# Editing a minibinder against a CRM domain-containing protein

The target is a CRM domain-containing protein: MLTGKQRAFLRSIANGIKPITQIGKEGVTDAFLKQLGDALEAREIVKVTVLENSGLDVKDCANEVAQSLRAEFVQAIGSKFTIYRKSKDKPVISIPKK

The starting binder is: SRQRRRQQFEDYAMLNDDELLNALMYFFRQTGDPEKVANFLRELIQAVAAVGGPDAEKVVKKLERVLPRYKKAARRMLQ

Modelled complex:
């Protein structure tokens, strides 16, 4: 589980990254989760836009996606959410130690 | 937006100088634009300074210490 300092660090990063993909009217599909999971492994942190036509609540969607990918929820602001998962083999983010 | 700024203020207060620098270097690696990150920091310093008080002053000083370190590190990476 992430500490408060680790969460503050990840939110600081999240403020500066662009969304890599979107969730539209098809919602959270298995194909979407697979593609996002691959991106998450490569980048460790990803931001997603939840389009209005999805009909989804952004924070609920973010928590569902994070749980499905065994990732940590970082933040949800406006139409966008950010999740984090440490790469086992090739970490790229120097997250603060516990 | 005010709540967003409050969260950012609290986050920066919690991070030490090295942790904040690491976050900014990640931001630099994602954008490739060192001046965009530097401008973000300058705007943030002004916003926190406007809050005022000893907690805000402490965060301002931290950001001011980190900004030149960020610029040096980013420049070296571009060379």
């Amino acid at each position: 589980m992430l500490t408060g300092k680790q969460r503050a660090f990840l939110r600081s990063i999240a403020n500066g990254i662009k969304p890599i993909t979107q969730i539209g009217k098809e919602g959270v599909t298995d194909a979407f989760l697979k593609q996002l999971g691959d991106a998450l492994e490569a980048r460790e942190i990803v931001k997603v836009t939840v389009l209005e036509n999805s009909g989804l609540d952004v924070k609920d969607c973010a928590n569902e996606v994070a749980q499905s990918l065994r990732a940590e929820f970082v933040q949800a602001i406006g139409s966008k959410f950010t999740i984090y998962r440490k790469s086992k083999d090739k970490p790229v983010i120097s997250i603060p130690k516990k | 937006s005010r709540q967003r700024r409050r969260q950012q203020f609290e986050d920066y207060a919690m991070l030490n100088d090295d942790e904040l620098l690491n976050a900014l270097m990640y931001f630099f690696r994602q954008t490739g634009d060192p001046e965009k990150v530097a401008n973000f920091l300058r705007e943030l310093i002004q916003a926190v300074a406007a809050v005022g008080g000893p907690d805000a002053e402490k965060v301002v000083k931290k950001l001011e210490r980190v900004l030149p370190r960020y610029k040096k590190a980013a420049r070296r990476m571009l060379q």

Every structure and outcome here comes from computational prediction of the interface, and none is measured.

## 1. E19R and Q30V

Would you say E19R with Q30V pushes predicted affinity up or down? Down, a long way, so the starting design remains the parent.

In the parent's second helix, E19 forms a salt bridge with target K5, and Q30 hydrogen-bonds to target R43. Arginine brings a positive charge toward that lysine, and valine's side chain cannot hydrogen-bond. Either could hurt, but the candidate cannot be reliably placed on the target, so this is inference.

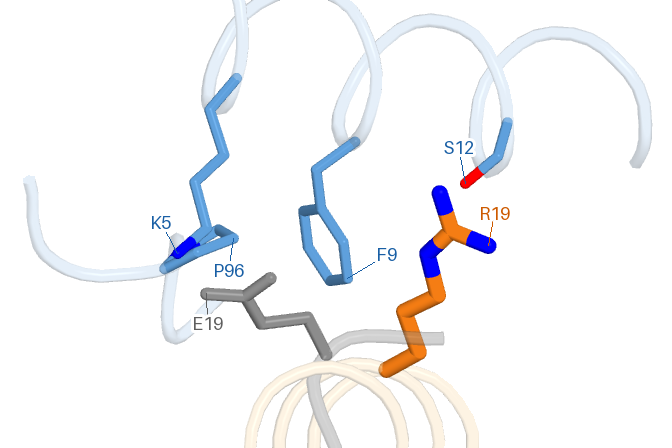
E19R with target K5, F9, S12 and P96; the old side chain is gray, the new one orange and the target residues blue. Here and below, any dashes link polar atoms that lie close in one sampled model; the description keeps to bonds found in a majority of the models.

## 2. Q7I and N22F

Are Q7I and N22F worth making? Not for binding: little change is expected, and the parent stays.

In the second helix, F22 keeps the asparagine's contact with target F9 and also reaches I13, I93 and S94. In the first, I7 loses the glutamine's contact with target R11, and binder M14 loses a backbone hydrogen bond to target K5. The gains and losses may cancel.

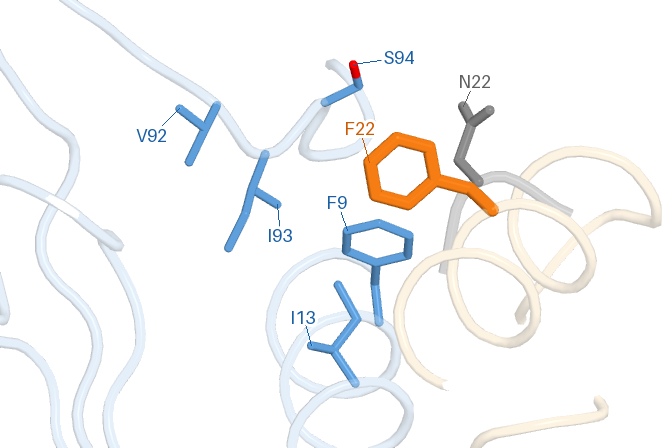
N22F with target F9, I13, V92, I93 and S94.

## 3. R4Q and L44Q

How would you rate R4Q with L44Q: helpful, harmful or neutral? Helpful, by a large predicted margin, and this candidate becomes the parent.

Position 4, in the first helix, touches target I77 before and after. In the third helix, Q44 grazes target N15, where leucine had no lasting contact, while binder F27 gains contacts with target I13 and I17. Shedding a positive charge may suit this basic target, or the helices may settle better; neither edit is tested alone.

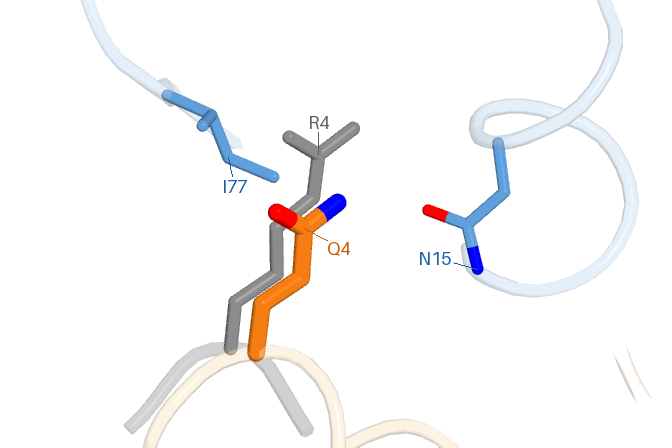
R4Q with target N15 and I77.

## 4. L15W and R29Y

Should we consider L15W with R29Y a downgrade from the parent? Yes, a severe one is predicted, and both edits are dropped.

The parent's L15, in a loop, rests against target A8 and F9, while R29 in its second helix hydrogen-bonds to the backbone of target V92. Tryptophan may be too bulky, and tyrosine may miss that bond. No dependable bound arrangement emerges to check either idea.

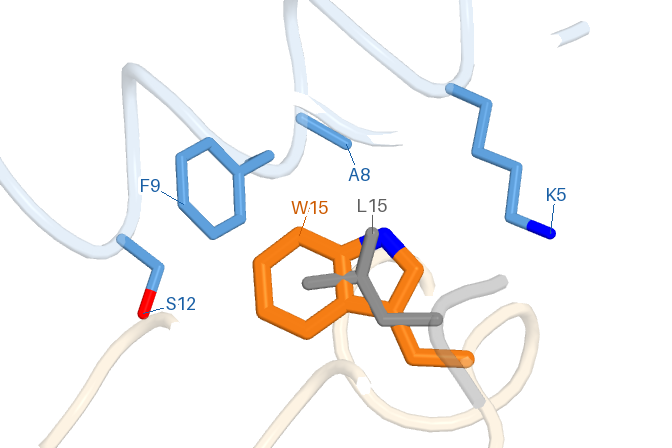
L15W with target K5, A8, F9 and S12.

## 5. Q7E and R29A

Is predicted binding gained or reduced with Q7E and R29A? Greatly reduced, so the parent stands.

You might expect binder E7 to pair with target R11, but it loses the contact that glutamine made. Alanine at 29 gives up the hydrogen bond to the backbone of target V92. Since candidate 2 loses the position 7 contact at no overall cost, suspicion falls on R29A, though it is not isolated.

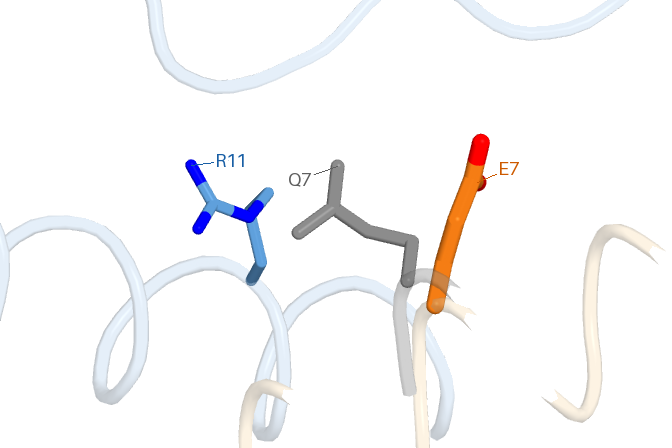
Q7E with target R11.

## 6. L15S and F40V

Which way do you think L15S and F40V move modelled affinity? Sharply down, and neither is kept.

The parent's L15 covers target A8 and F9, and F40, in its third helix, lies over target N15 and G16. Both replacements are smaller, and serine is also polar. Lost packing is a plausible cause, although the candidate's position on the target is too uncertain to show it.

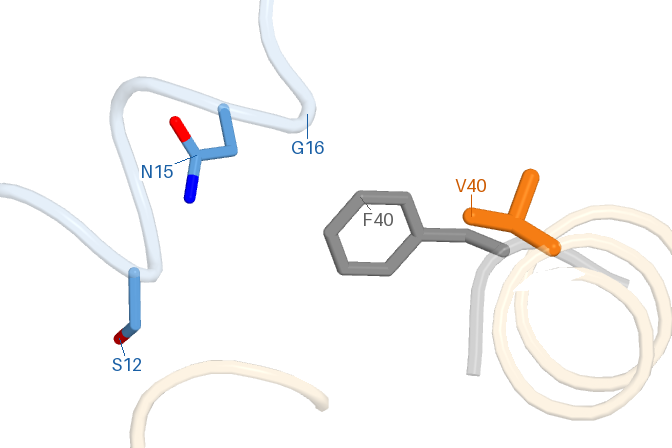
F40V, laid onto the parent's pose, with target S12, N15 and G16.

## 7. Q8I and F27L

Suppose we make Q8I and F27L: is it worth it? Probably, yes. A large gain in binding is predicted, and this becomes the parent.

Position 8, in the first helix, only brushes target N15 with either side chain. In the second helix, L27 keeps the contact with target G16 but gives up I13 and I17. The contacts do not explain the gain. Leucine may fit more comfortably or favor the helix, but the credit belongs to the pair.

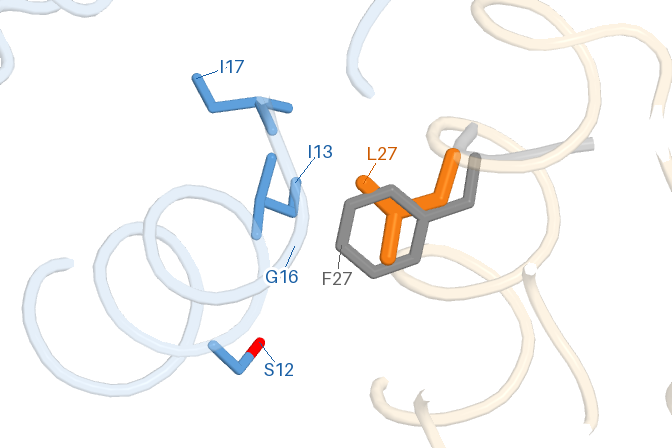
F27L with target S12, I13, G16 and I17.

## 8. L41F and A73K

Do L41F and A73K help, hurt or do neither? Neither, by the prediction, so the parent is retained.

Position 41 is in the binder's third helix and 73 in its fourth. Neither holds a contact with the target before or after, which may be why the added ring and charge make little difference.

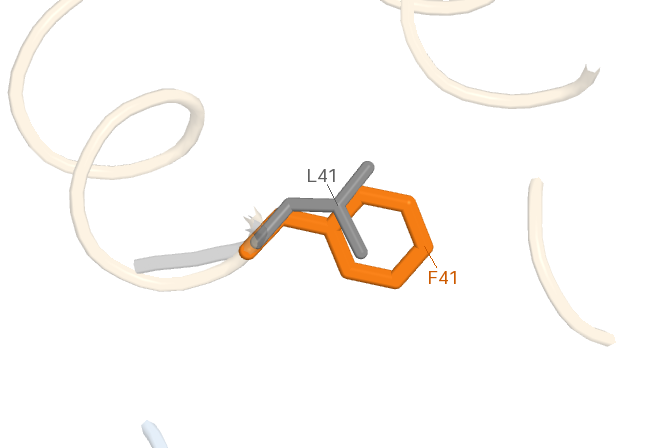
L41F, with no target residue close enough to be drawn.

## 9. I8R and L27P

Is the candidate with I8R and L27P a step down? Yes, a large one in predicted binding, and it is set aside.

Binder R8 leans on target N15, and P27 touches target I13, G16 and I17. Yet binder Y12, N22 and A23 lose contacts with target S12, S94 and I13, respectively. Proline lacks the backbone hydrogen a helix needs, so it may distort the second helix; the added positive charge could also contribute.

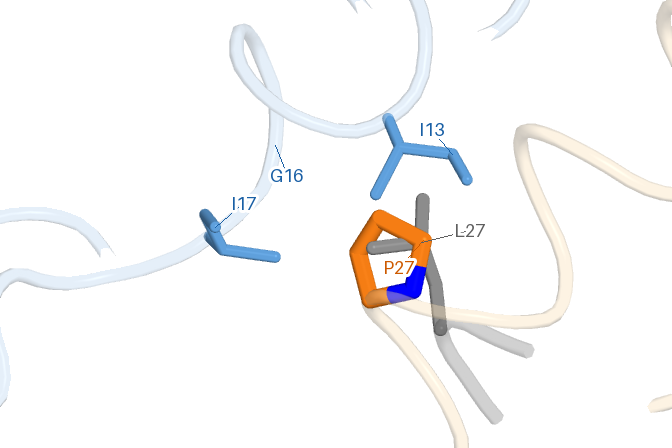
L27P with target I13, G16 and I17.

## 10. E19Q and K71E

Do we gain or lose binding with E19Q and K71E? Neither; it is predicted to be about unchanged, and the parent stays.

Binder Q19 still touches target P96 but loses the salt bridge to K5. Position 71, in the fourth helix, remains off the interface. The bridge therefore looks dispensable, unless the new negative charge at 71 compensates from a distance.

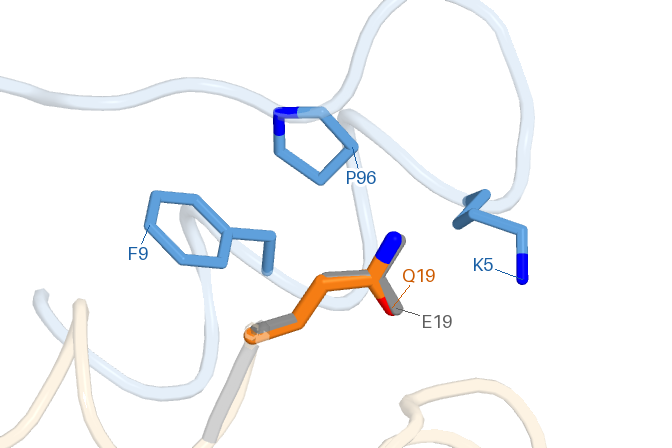
E19Q with target K5, F9 and P96.

## 11. A38E and P68K

What is your view of A38E with P68K: does computed affinity rise or fall? Neither, it seems, and the edits are not carried forward.

These positions, in the binder's third and fourth helices, have no persistent target contact in either design. The opposite charges also leave net charge unchanged, so the target may sense little difference.

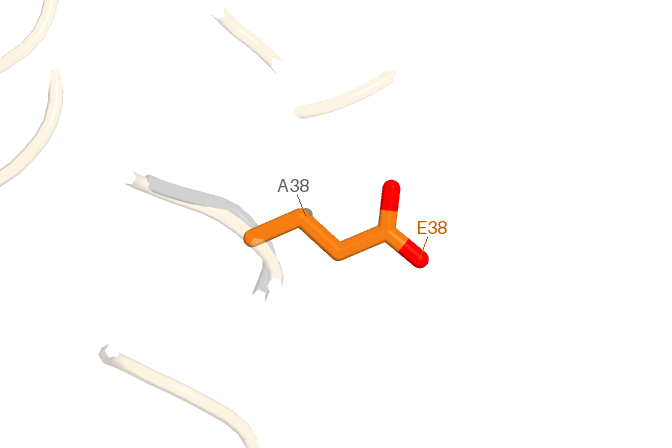
A38E, with no target residue near enough to show.

## 12. N22Q and K36L

Would N22Q and K36L be worthwhile? Not for binding, where no real change is expected, so we keep the parent.

The longer Q22 stays against target F9 and S94 and adds a hydrogen bond to S94. In the third helix, L36 removes a positive charge near target K18. Both sound favorable, but exposed hydrogen bonds compete with water, and flexible lysines can avoid each other, which may explain the flat result.

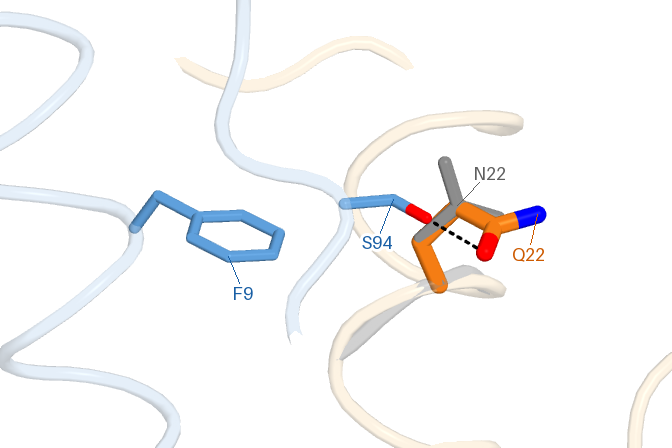
N22Q with target F9 and S94.

## 13. E19R and A23R

What rating would you give E19R with A23R: helps, hurts or neutral? Hurts, badly, in the prediction, and both are discarded.

In the parent's second helix, little A23 tucks against target F9 and I13, where arginine probably finds neither room nor a suitable partner. R19 again reverses the charge facing target K5. With no trustworthy model of this complex, both explanations remain inferences.

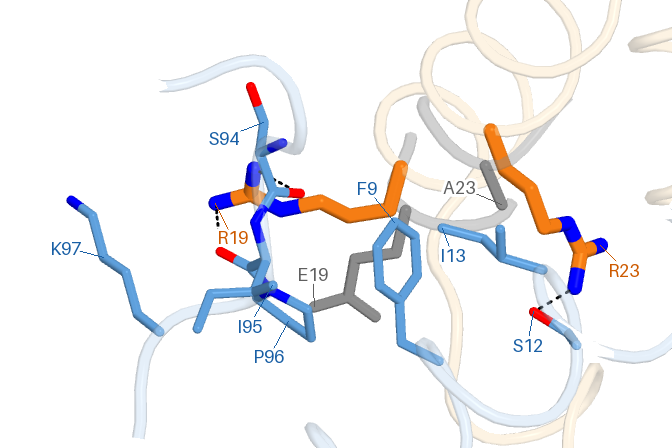
E19R and A23R with target residues including F9, I13, P96 and K97.

## 14. L27I and Q30N

Does L27I with Q30N count as a downgrade? No, essentially a lateral move is predicted, and the parent remains.

Binder I27 keeps target G16 and adds I13. The shorter N30 loses the hydrogen bond to target R43 and touches I17 instead. That bond appears replaceable here, perhaps offset by the new packing.

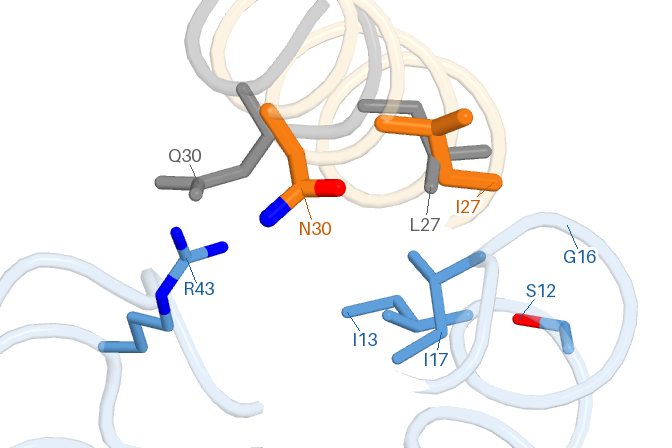
L27I and Q30N with target S12, I13, G16, I17 and R43.

## 15. K36L and A47D

Is modelled binding strengthened or weakened by K36L and A47D? Neither; it holds about level, and the edits are left behind.

Leucine again removes the like charge near target K18, while position 47, also in the third helix, stays clear of the target. Two neutral candidates containing K36L suggest that this repulsion costs little.

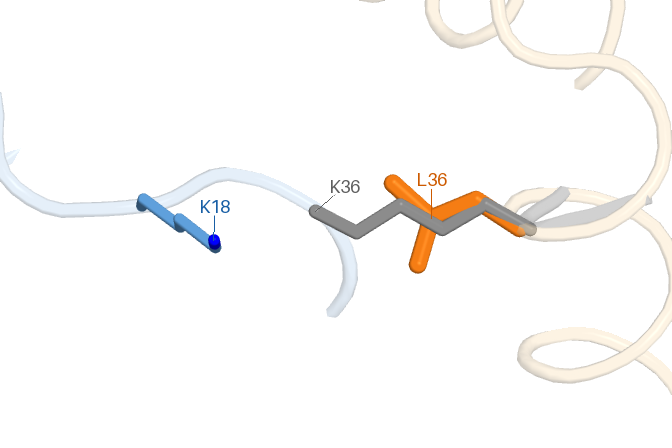
K36L with target K18.

## 16. Q4R and F40H

Do you expect Q4R and F40H to push predicted affinity up or down? Neither direction, it seems, so the parent holds.

Binder H40 lies over target N15 and G16 as phenylalanine did, suggesting that either flat ring serves. R4 makes fuller contact with target I77 than glutamine does. Restoring this arginine without evident cost hints that L44Q mattered more in candidate 3, though F40H could mask an effect.

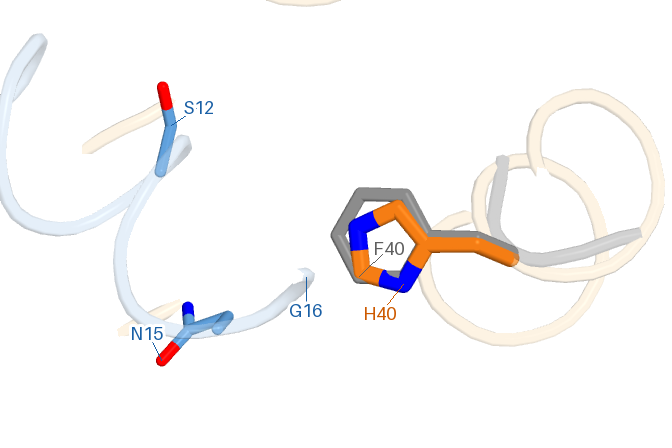
F40H with target S12, N15 and G16.

## What does this target want from a binder?

The best design is candidate 7, which carries R4Q, Q8I, F27L and L44Q and is predicted to bind far better than the start: SRQQRRQIFEDYAMLNDDELLNALMYLFRQTGDPEKVANFLREQIQAVAAVGGPDAEKVVKKLERVLPRYKKAARRMLQ

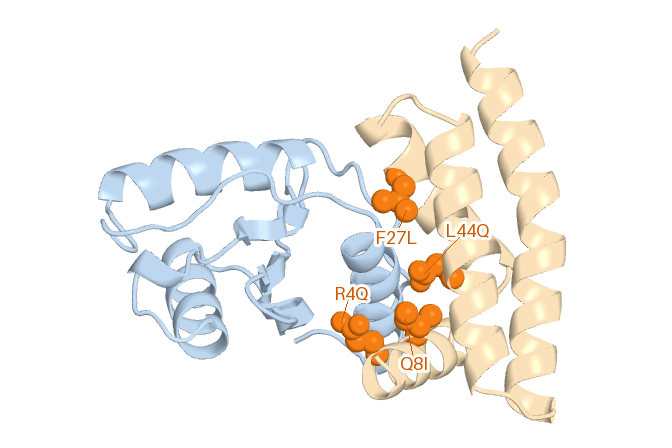
The final complex, with the target pale blue, the binder pale orange and side chains that differ from the start as orange spheres.

The predictions favor a closely fitted nonpolar center. Binder L15 and A23 cover the target's A8, F9 and I13 patch, and binder Y26 reaches target I13, I45, V92 and I93. Over target G16, the favored designs place leucine or isoleucine at binder position 27 and a flat ring at 40. They also carry I8 and Q44, whose contacts explain little.

Polar contacts surround this center. Binder D11, never varied, forms a salt bridge with target R11, and binder R29 hydrogen-bonds to the backbone of target V92; both candidates that replace R29 fare far worse. Binder positions 19, 22 and 30 seem more forgiving, accepting glutamate or glutamine at 19 and either amide at the other two.

Because the edits come in pairs, individual blame is uncertain. Still, the predictions favor keeping R29 and avoiding arginine at 19 or 23, tryptophan or serine at 15, proline at 27 and valine at 40.